# A nanobody against ferrous iron transport protein A

The target is archaeal ferrous iron transport protein A: MNSRYERLSNAPENLELKIVRINSRNPIVRRKLMDLGLLPGTKVKIVRRAPLGDPIEISVKGYQLSLRICEAEHVIVAENGKVKQHDSTSFPKRR

The starting nanobody is: EVQLVESGGGLVQAGGSLRLSCVASGINSNLDYMAWYRQPPGNERDWVATIGPRGTDYADSVKGRFTVSRDNAKNTLYLQMNSLEPEDTATYYCWDIFREIWGQGTLVTVSS

Predicted complex (target, then binder):
């Protein structure tokens, strides 16, 4: 597998991806995105971008929703959805 | 700080069942958004299941065989694993999605 972590905001259209995590220091933003169903392991696909590139429409859990780029940039995705061994450091560990 | 501790792993024959537990501790801990992952020997950590307020979601490879549940009074997340196959052999981890905290993992070995 040669996939890198990528922000959903930068992902190609019509590519099925899996959410790895939400990368935001703001707990309110994290909670909002999670409540919209954007959870780890969830399959997501950009179905189109608005003509100016913002918002984007994504397909998730059998429904579609619009995200602003400023929201989507916090959603980290990967092709296949696997967490590489080295990428376990992108899941914060507390000691 | 919230801490997660998994248990219930062990050796089981193919076709058998196990129930894994993940106990959350710490001030203001809760289980609103949790997930299970597993890491087969020599492989990457794979997503297994997610539980949130709106329901649960499962990887295709475990759907119909695994069930996630929680007991908020005990601050415990469960993974009920039925009809186990050798391919289910892995270290299983719980993950607090909101707090981004992993448990230590519990090993499940399924012998044929």
């Amino acid at each position: 597998m040669n996939s890198r972590y990528e922000r959903l905001s930068n992902a190609p259209e019509n590519l099925e991806l899996k959410i790895v995590r939400i990368n935001s220091r703001n707990p309110i933003v994290r909670r909002k995105l999670m409540d919209l169903g954007l959870l780890p392991g969830t399959k997501v696909k950009i179905v189109r971008r608005a003509p100016l590139g913002d918002p984007i429409e994504i397909s998730v859990k059998g429904y579609q929703l619009s995200l602003r780029i400023c929201e989507a940039e916090h959603v980290i995705v990967a092709e296949n959805g696997k967490v590489k061994q080295h990428d376990s450091t992108s899941f914060p560990k507390r000691r | 700080e919230v801490q997660l501790v998994e248990s219930g792993g062990g050796l089981v024959q193919a076709g058998g069942s196990l129930r894994l537990s993940c106990v959350a501790s710490g001030i203001n801990s809760n289980l609103d958004y949790m997930a299970w992952y597993r890491q087969p020997p020599g492989n990457e950590r794979d997503w297994v299941a997610t539980i949130g307020p709106r329901g649960t979601d499962y990887a295709d490879s475990v759907k119909g065989r695994f069930t996630v549940s929680r007991d908020n009074a005990k601050n415990t997340l469960y993974l009920q694993m039925n009809s186990l196959e050798p391919e289910d052999t892995a270290t299983y981890y719980c993950w607090d999605i909101f707090r981004e905290i992993w448990g230590q993992g519990t090993l499940v070995t399924v012998s044929s």

The site combines a helical stretch of the target, carrying Arg30, Arg31, Met34 and Asp35, with the loop at Leu39 and Pro40, neighbouring strands and the C-terminal tail. Numbering is sequential along each chain, without an antibody scheme.

All structures and binding effects here are computed, not measured. Each mutant is made from and compared with the reference, the best design so far.

## CDR3 and CDR1 along the helix

With methionine in place of Phe98 and histidine in place of Glu100 in the binder's CDR3, predicted binding improves. Met98 keeps the backbone hydrogen bond to target Arg30 and still lies against Arg31 and Met34, but loses the ring's contact with Pro27. His100, like the glutamate, only grazes the target. The pose shifts, and the contacts do not explain the gain. Both edits carry forward.

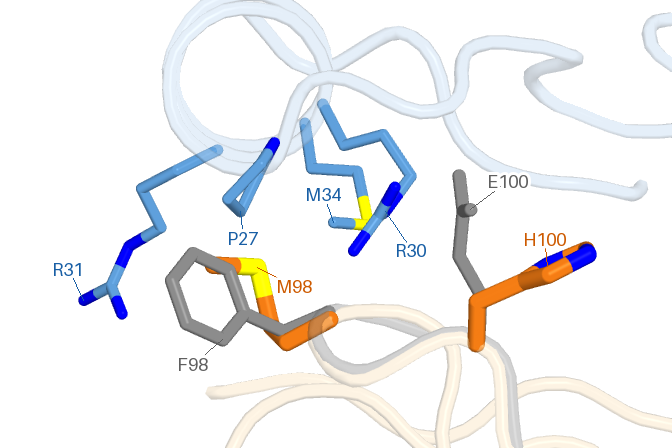
Met98 and His100 near target Pro27, Arg30, Arg31 and Met34, with the old binder overlaid on the new pose (old side chains gray, new orange, target blue). In every panel, a dashed line is a polar contact in that particular model; some don't hold up in repeat predictions, and the text doesn't count them.

Following tryptophan in place of Asp32 in CDR1 and isoleucine in place of Thr50 in CDR2, the target is predicted to be bound far worse. No reliable pose emerges. The aspartate pairs with target Arg31, and the threonine hydrogen-bonds to the backbone of target Pro40. Neither new side chain can do the same, but the blame cannot be divided.

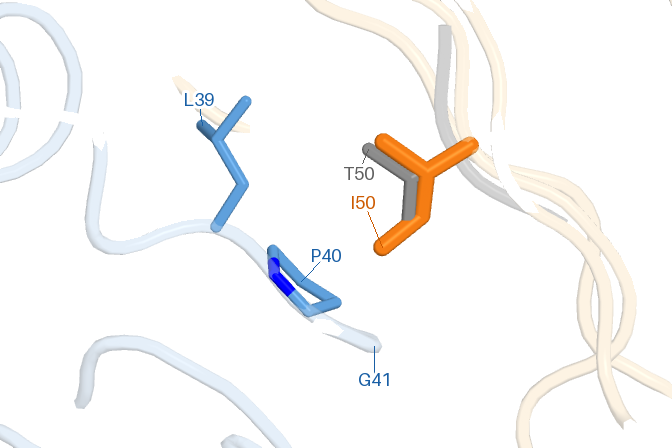
Isoleucine in place of Thr50, overlaid on the earlier pose beside target Leu39, Pro40 and Gly41.

The mutant with glutamate in place of Tyr33 in CDR1 shows a large loss of predicted affinity. The tyrosine rests against target Arg31, Met34 and Leu39 and hydrogen-bonds to Asp35. The mutant cannot be placed with confidence, plausibly because it loses the ring and brings one acid toward another.

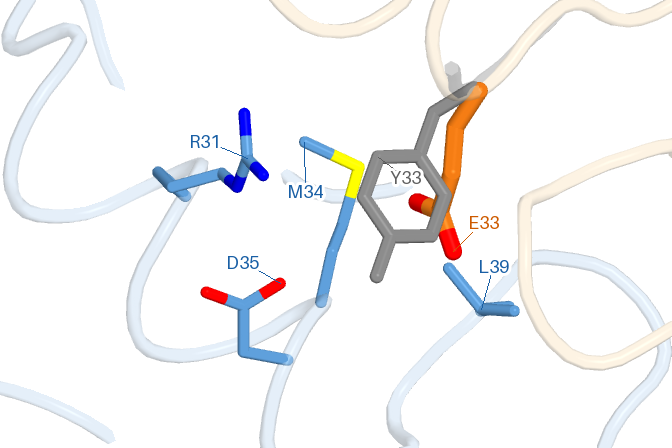
Glutamate in place of Tyr33, overlaid on the earlier pose with target Arg31, Met34, Asp35 and Leu39.

With asparagine in place of Tyr33 and glycine in place of Met98, computed binding worsens sharply. Both original side chains cover target Arg31 and Met34, so shrinking them probably strips much of the packing from the helix. There is no dependable pose in which to check this.

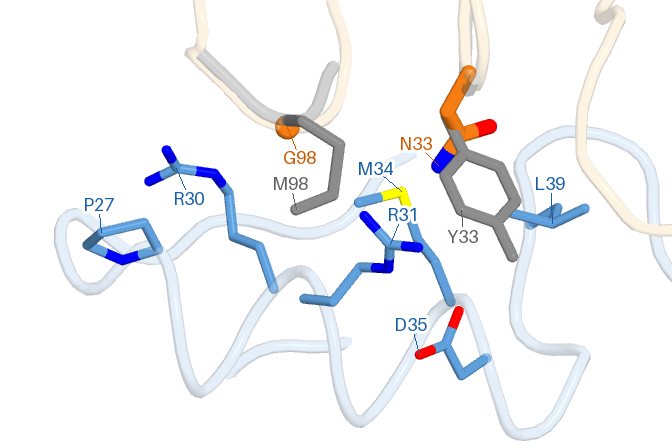
The new Asn33 and Gly98, overlaid on the earlier pose near target Arg30, Arg31, Met34 and Asp35.

Following arginine in place of Tyr33, the target is expected to be held far more weakly. Arginine could in principle pair with target Asp35, yet no convincing pose results. A flexible, charged chain seems a poor substitute for a ring against target Met34 and Leu39.

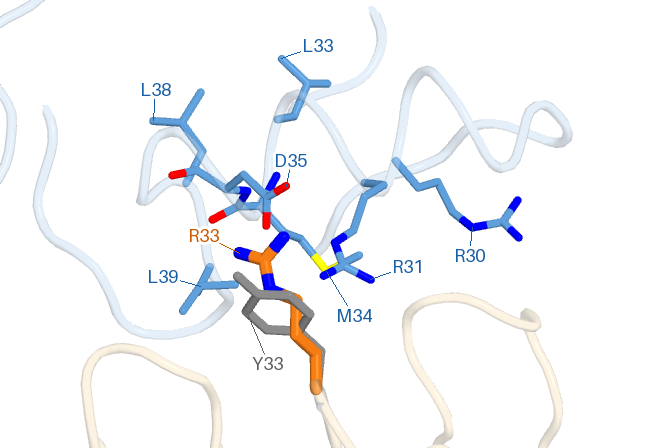
Arginine in place of Tyr33, overlaid on the earlier pose near target Arg31, Met34, Asp35 and Leu39.

## Around target Arg31, Asp35 and Pro40

Arginine in place of Pro53 in CDR2 gives a gain in predicted affinity. The proline makes no lasting contact, whereas the arginine forms a salt bridge with target Asp35. That attraction apparently outweighs the nearby positive charge of target Arg31. Arg53 joins the reference.

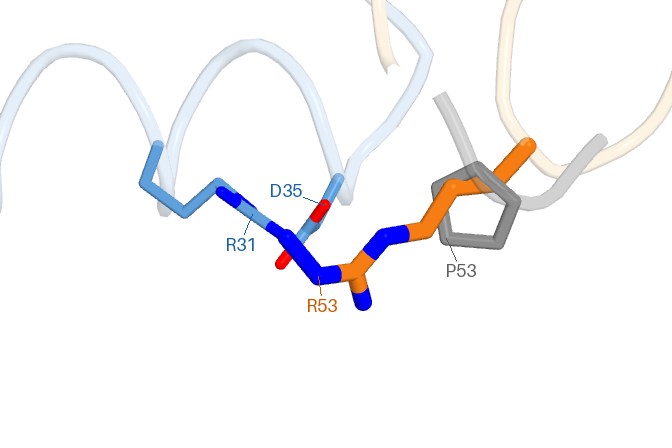
Arginine in place of Pro53, with target Arg31 and Asp35.

With tryptophan in place of Tyr33, modelled binding holds steady. The indole keeps the contacts with target Arg31, Met34 and Leu39, and leans on Asp35 instead of hydrogen-bonding to it. Binder Asp32 loses its salt bridge to target Arg31. A larger aromatic surface may compensate, but the reference keeps tyrosine.

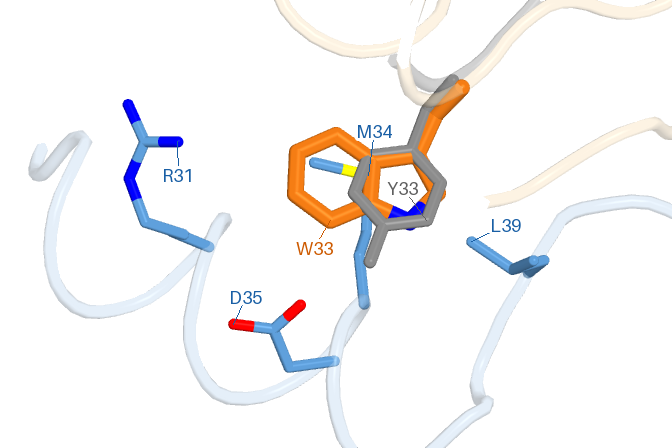
Tryptophan in place of Tyr33, with target Arg31, Met34, Asp35 and Leu39.

Following asparagine in place of Asp32 and tyrosine in place of Trp95 in CDR3, the target is predicted to be bound about as well as by the reference. Asn32 gives up the salt bridge to target Arg31. Where Trp95 lies against target Arg21 and Pro40, Tyr95 hydrogen-bonds to target Arg30. The pose is different, so this may be an alternative fit of similar quality. Neither edit is kept.

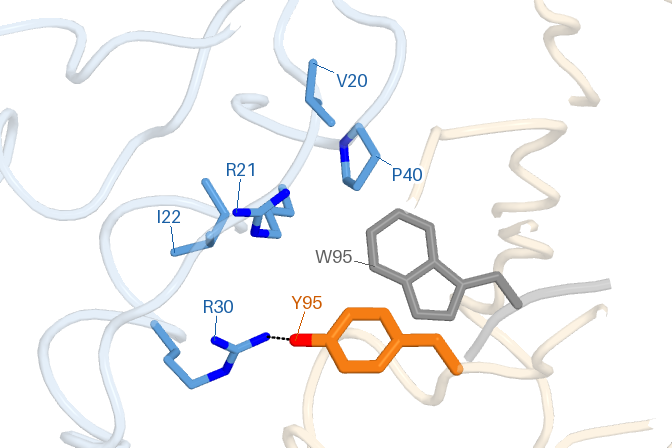
Tyrosine in place of Trp95, near target Arg21, Arg30 and Pro40.

The mutant with lysine in place of Arg53 and threonine in place of Asp57, both in CDR2, comes out about level in predicted affinity. Lys53 misses the bridge to target Asp35, while Thr57 trades a glancing contact with target Lys61 for a hydrogen bond to the Pro40 backbone. As the pose shifts, binder Asp32 and Tyr33 lose their polar links to the helix, and the framework gains hydrogen bonds to target Val20 and Tyr5. These changes may cancel, and the reference stands.

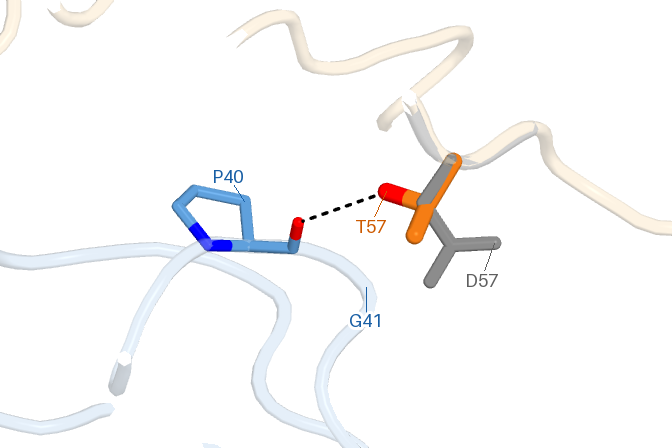
Threonine in place of Asp57 beside target Pro40 and Gly41, with the old binder overlaid on the new pose.

With lysine in place of Tyr33, predicted binding falls steeply, and no trustworthy pose remains. As with arginine, a charge complementary to target Asp35 does not appear to repay the loss of aromatic packing.

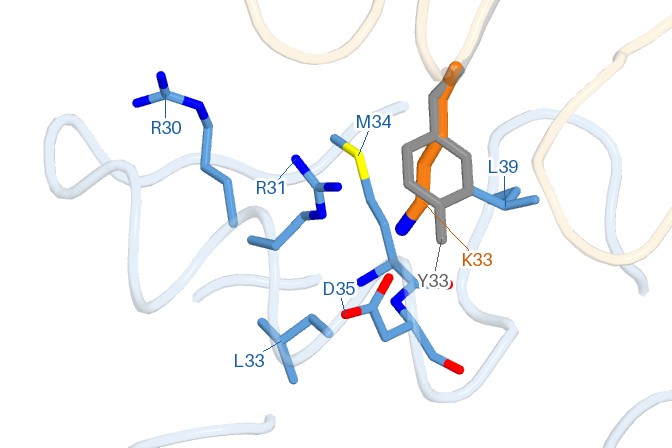
Lysine in place of Tyr33, overlaid on the earlier pose near target Arg31, Met34, Asp35 and Leu39.

Following phenylalanine in place of Tyr33, the target is expected to be bound less well. The ring still meets target Arg31, Met34 and Leu39, but has no hydroxyl for Asp35. Hydrogen bonds to Ser90 and Phe91 in the target's tail also disappear. Taken with tryptophan, this suggests that the ring should reach target Asp35, through either a hydrogen bond or extra bulk.

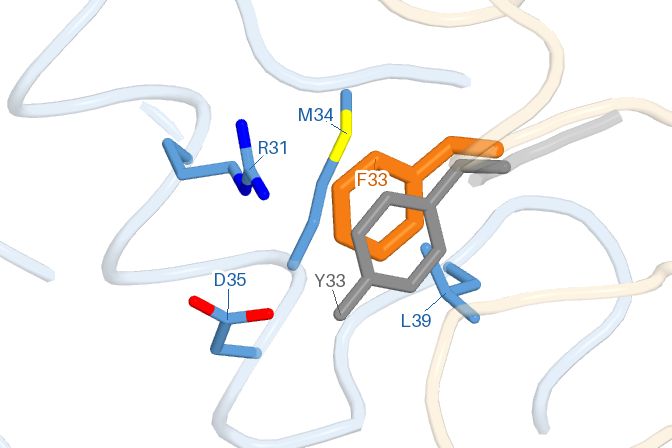
Phenylalanine in place of Tyr33, with target Arg31, Met34, Asp35 and Leu39.

Phenylalanine in place of Arg53 brings a loss of computed affinity. The salt bridge to target Asp35 goes, and the ring finds no stable partner, as might be expected beside charged residues. The pose also shifts, costing the framework its contacts with target Lys82 and Val83.

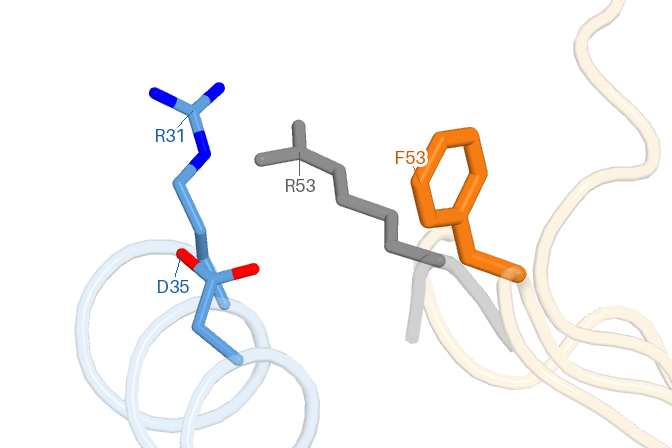
Phenylalanine in place of Arg53, with target Arg31 and Asp35.

## CDR3 between helix and tail

With phenylalanine in place of Met98 and asparagine in place of His100, modelled binding improves. The restored ring adds target Pro27 to the contacts with Arg30, Arg31 and Met34. In the reference, His100 has by now settled against target Phe91 with a backbone hydrogen bond; Asn100 makes no persistent contact. The pose shifts, and the framework leaves target Val83 and Ser88 while gaining Pro92. Both edits are kept, though neither can take sole credit, especially as the earlier pair that removed Phe98 also helped.

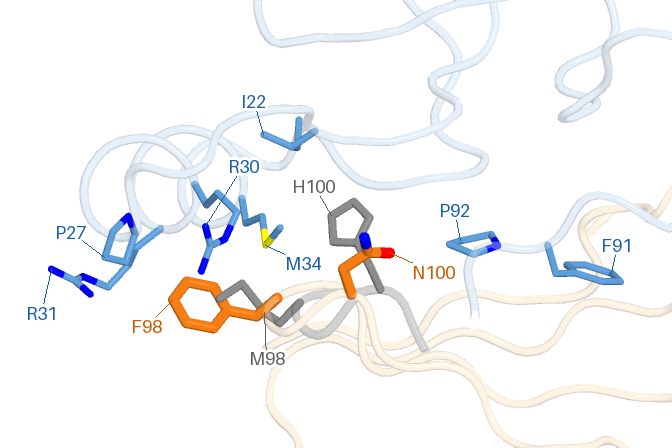
The new Phe98 and Asn100, near target Pro27, Arg30, Met34, Phe91 and Pro92.

## Beside target Leu39 and Lys61

Following asparagine in place of Tyr33 and serine in place of Asp57, the target is predicted to be bound worse. Asn33 touches only target Met34, losing Leu39 and Asp35. Ser57 exchanges the aspartate's current salt bridge with target Lys61 for a hydrogen bond to the Pro40 backbone. The shifted pose adds framework contacts but separates binder Arg53 from target Asp35. The missing ring is the likely cause, given the single edits at position 33.

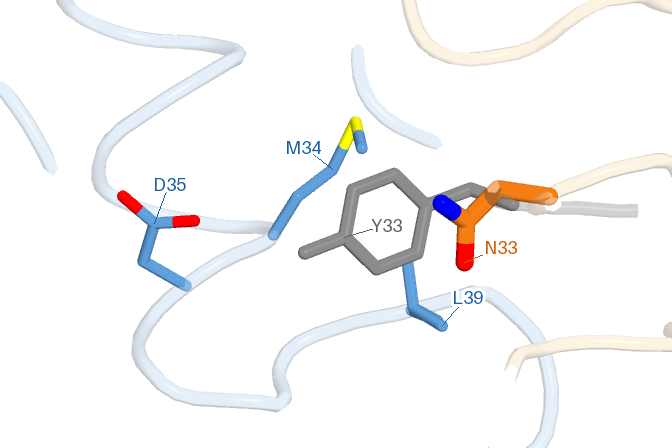
Asparagine in place of Tyr33, with target Met34, Asp35 and Leu39.

Serine in place of Thr50 leaves predicted affinity about unchanged. Both residues contact target Leu39 and hydrogen-bond to the Pro40 backbone, suggesting that the hydroxyl matters more than the methyl. Threonine stays.

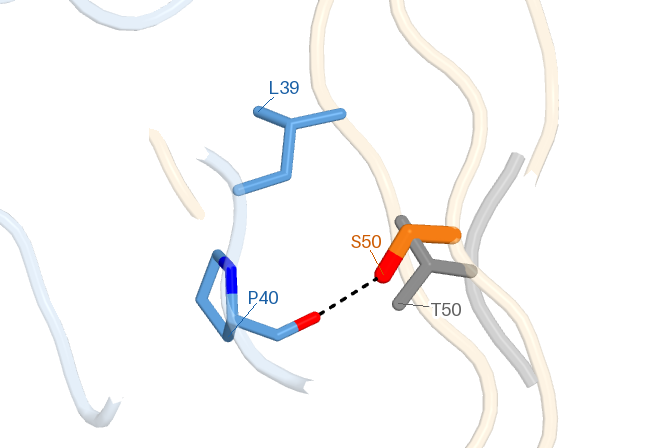
Serine in place of Thr50, with target Leu39 and Pro40.

With threonine in place of Gly55 in CDR2, computed binding improves. The glycine has no consistent contact, and the threonine only brushes target Leu39 and Lys61, while binder Asp57 loses its salt bridge to that lysine. These contacts do not account for the gain. The edit is kept.

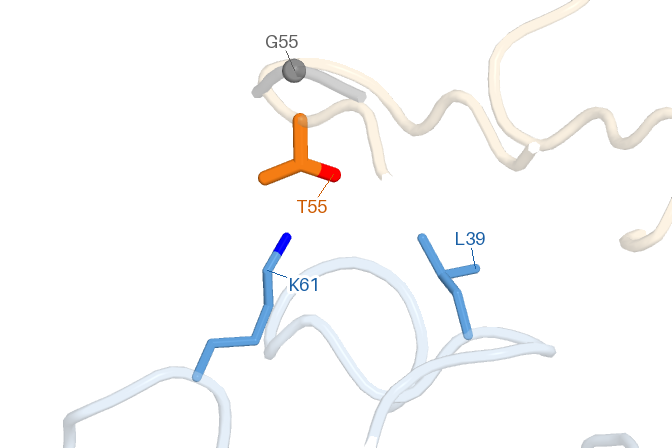
Threonine in place of Gly55, with target Leu39 and Lys61.

## The whole interface

The best design carries Arg53, Thr55 and Asn100, and is predicted to bind far better than the start, with a confidently modelled interface: EVQLVESGGGLVQAGGSLRLSCVASGINSNLDYMAWYRQPPGNERDWVATIGRRTTDYADSVKGRFTVSRDNAKNTLYLQMNSLEPEDTATYYCWDIFRNIWGQGTLVTVSS

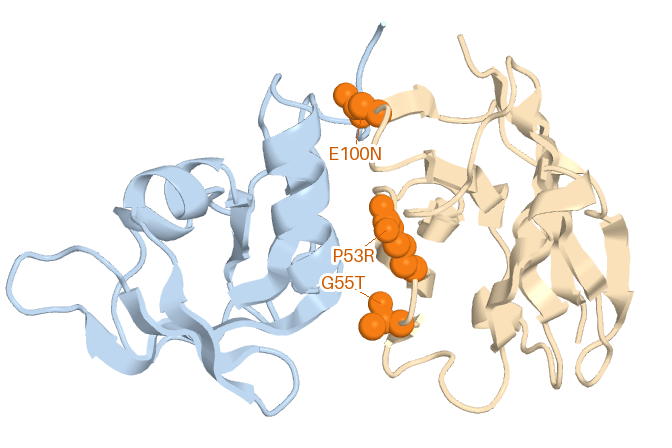
The final complex, with the target pale blue, the binder pale orange and side chains that differ from the start as orange spheres.

Above all, the predictions favor tyrosine or tryptophan at binder position 33, covering target Met34 and Leu39 and reaching Asp35. They also favor arginine at 53 to pair with that aspartate, and accept threonine or serine at 50 to bond with the target's Pro40 backbone.

Binder Trp47, Trp95 and Ile97 surround target Pro40 with hydrophobic surface, while phenylalanine or methionine at 98 covers the helix, although no single edit tests these positions. Threonine is preferred to glycine at 55 for unclear reasons, and the salt bridges from binder Asp32 and Asp57 appear dispensable.

The predictions argue most strongly against a charged residue at 33, and more mildly against phenylalanine at 33 or 53. Asparagine at 33, glycine at 98, tryptophan at 32 and isoleucine at 50 also look best avoided, though that evidence comes only from paired edits.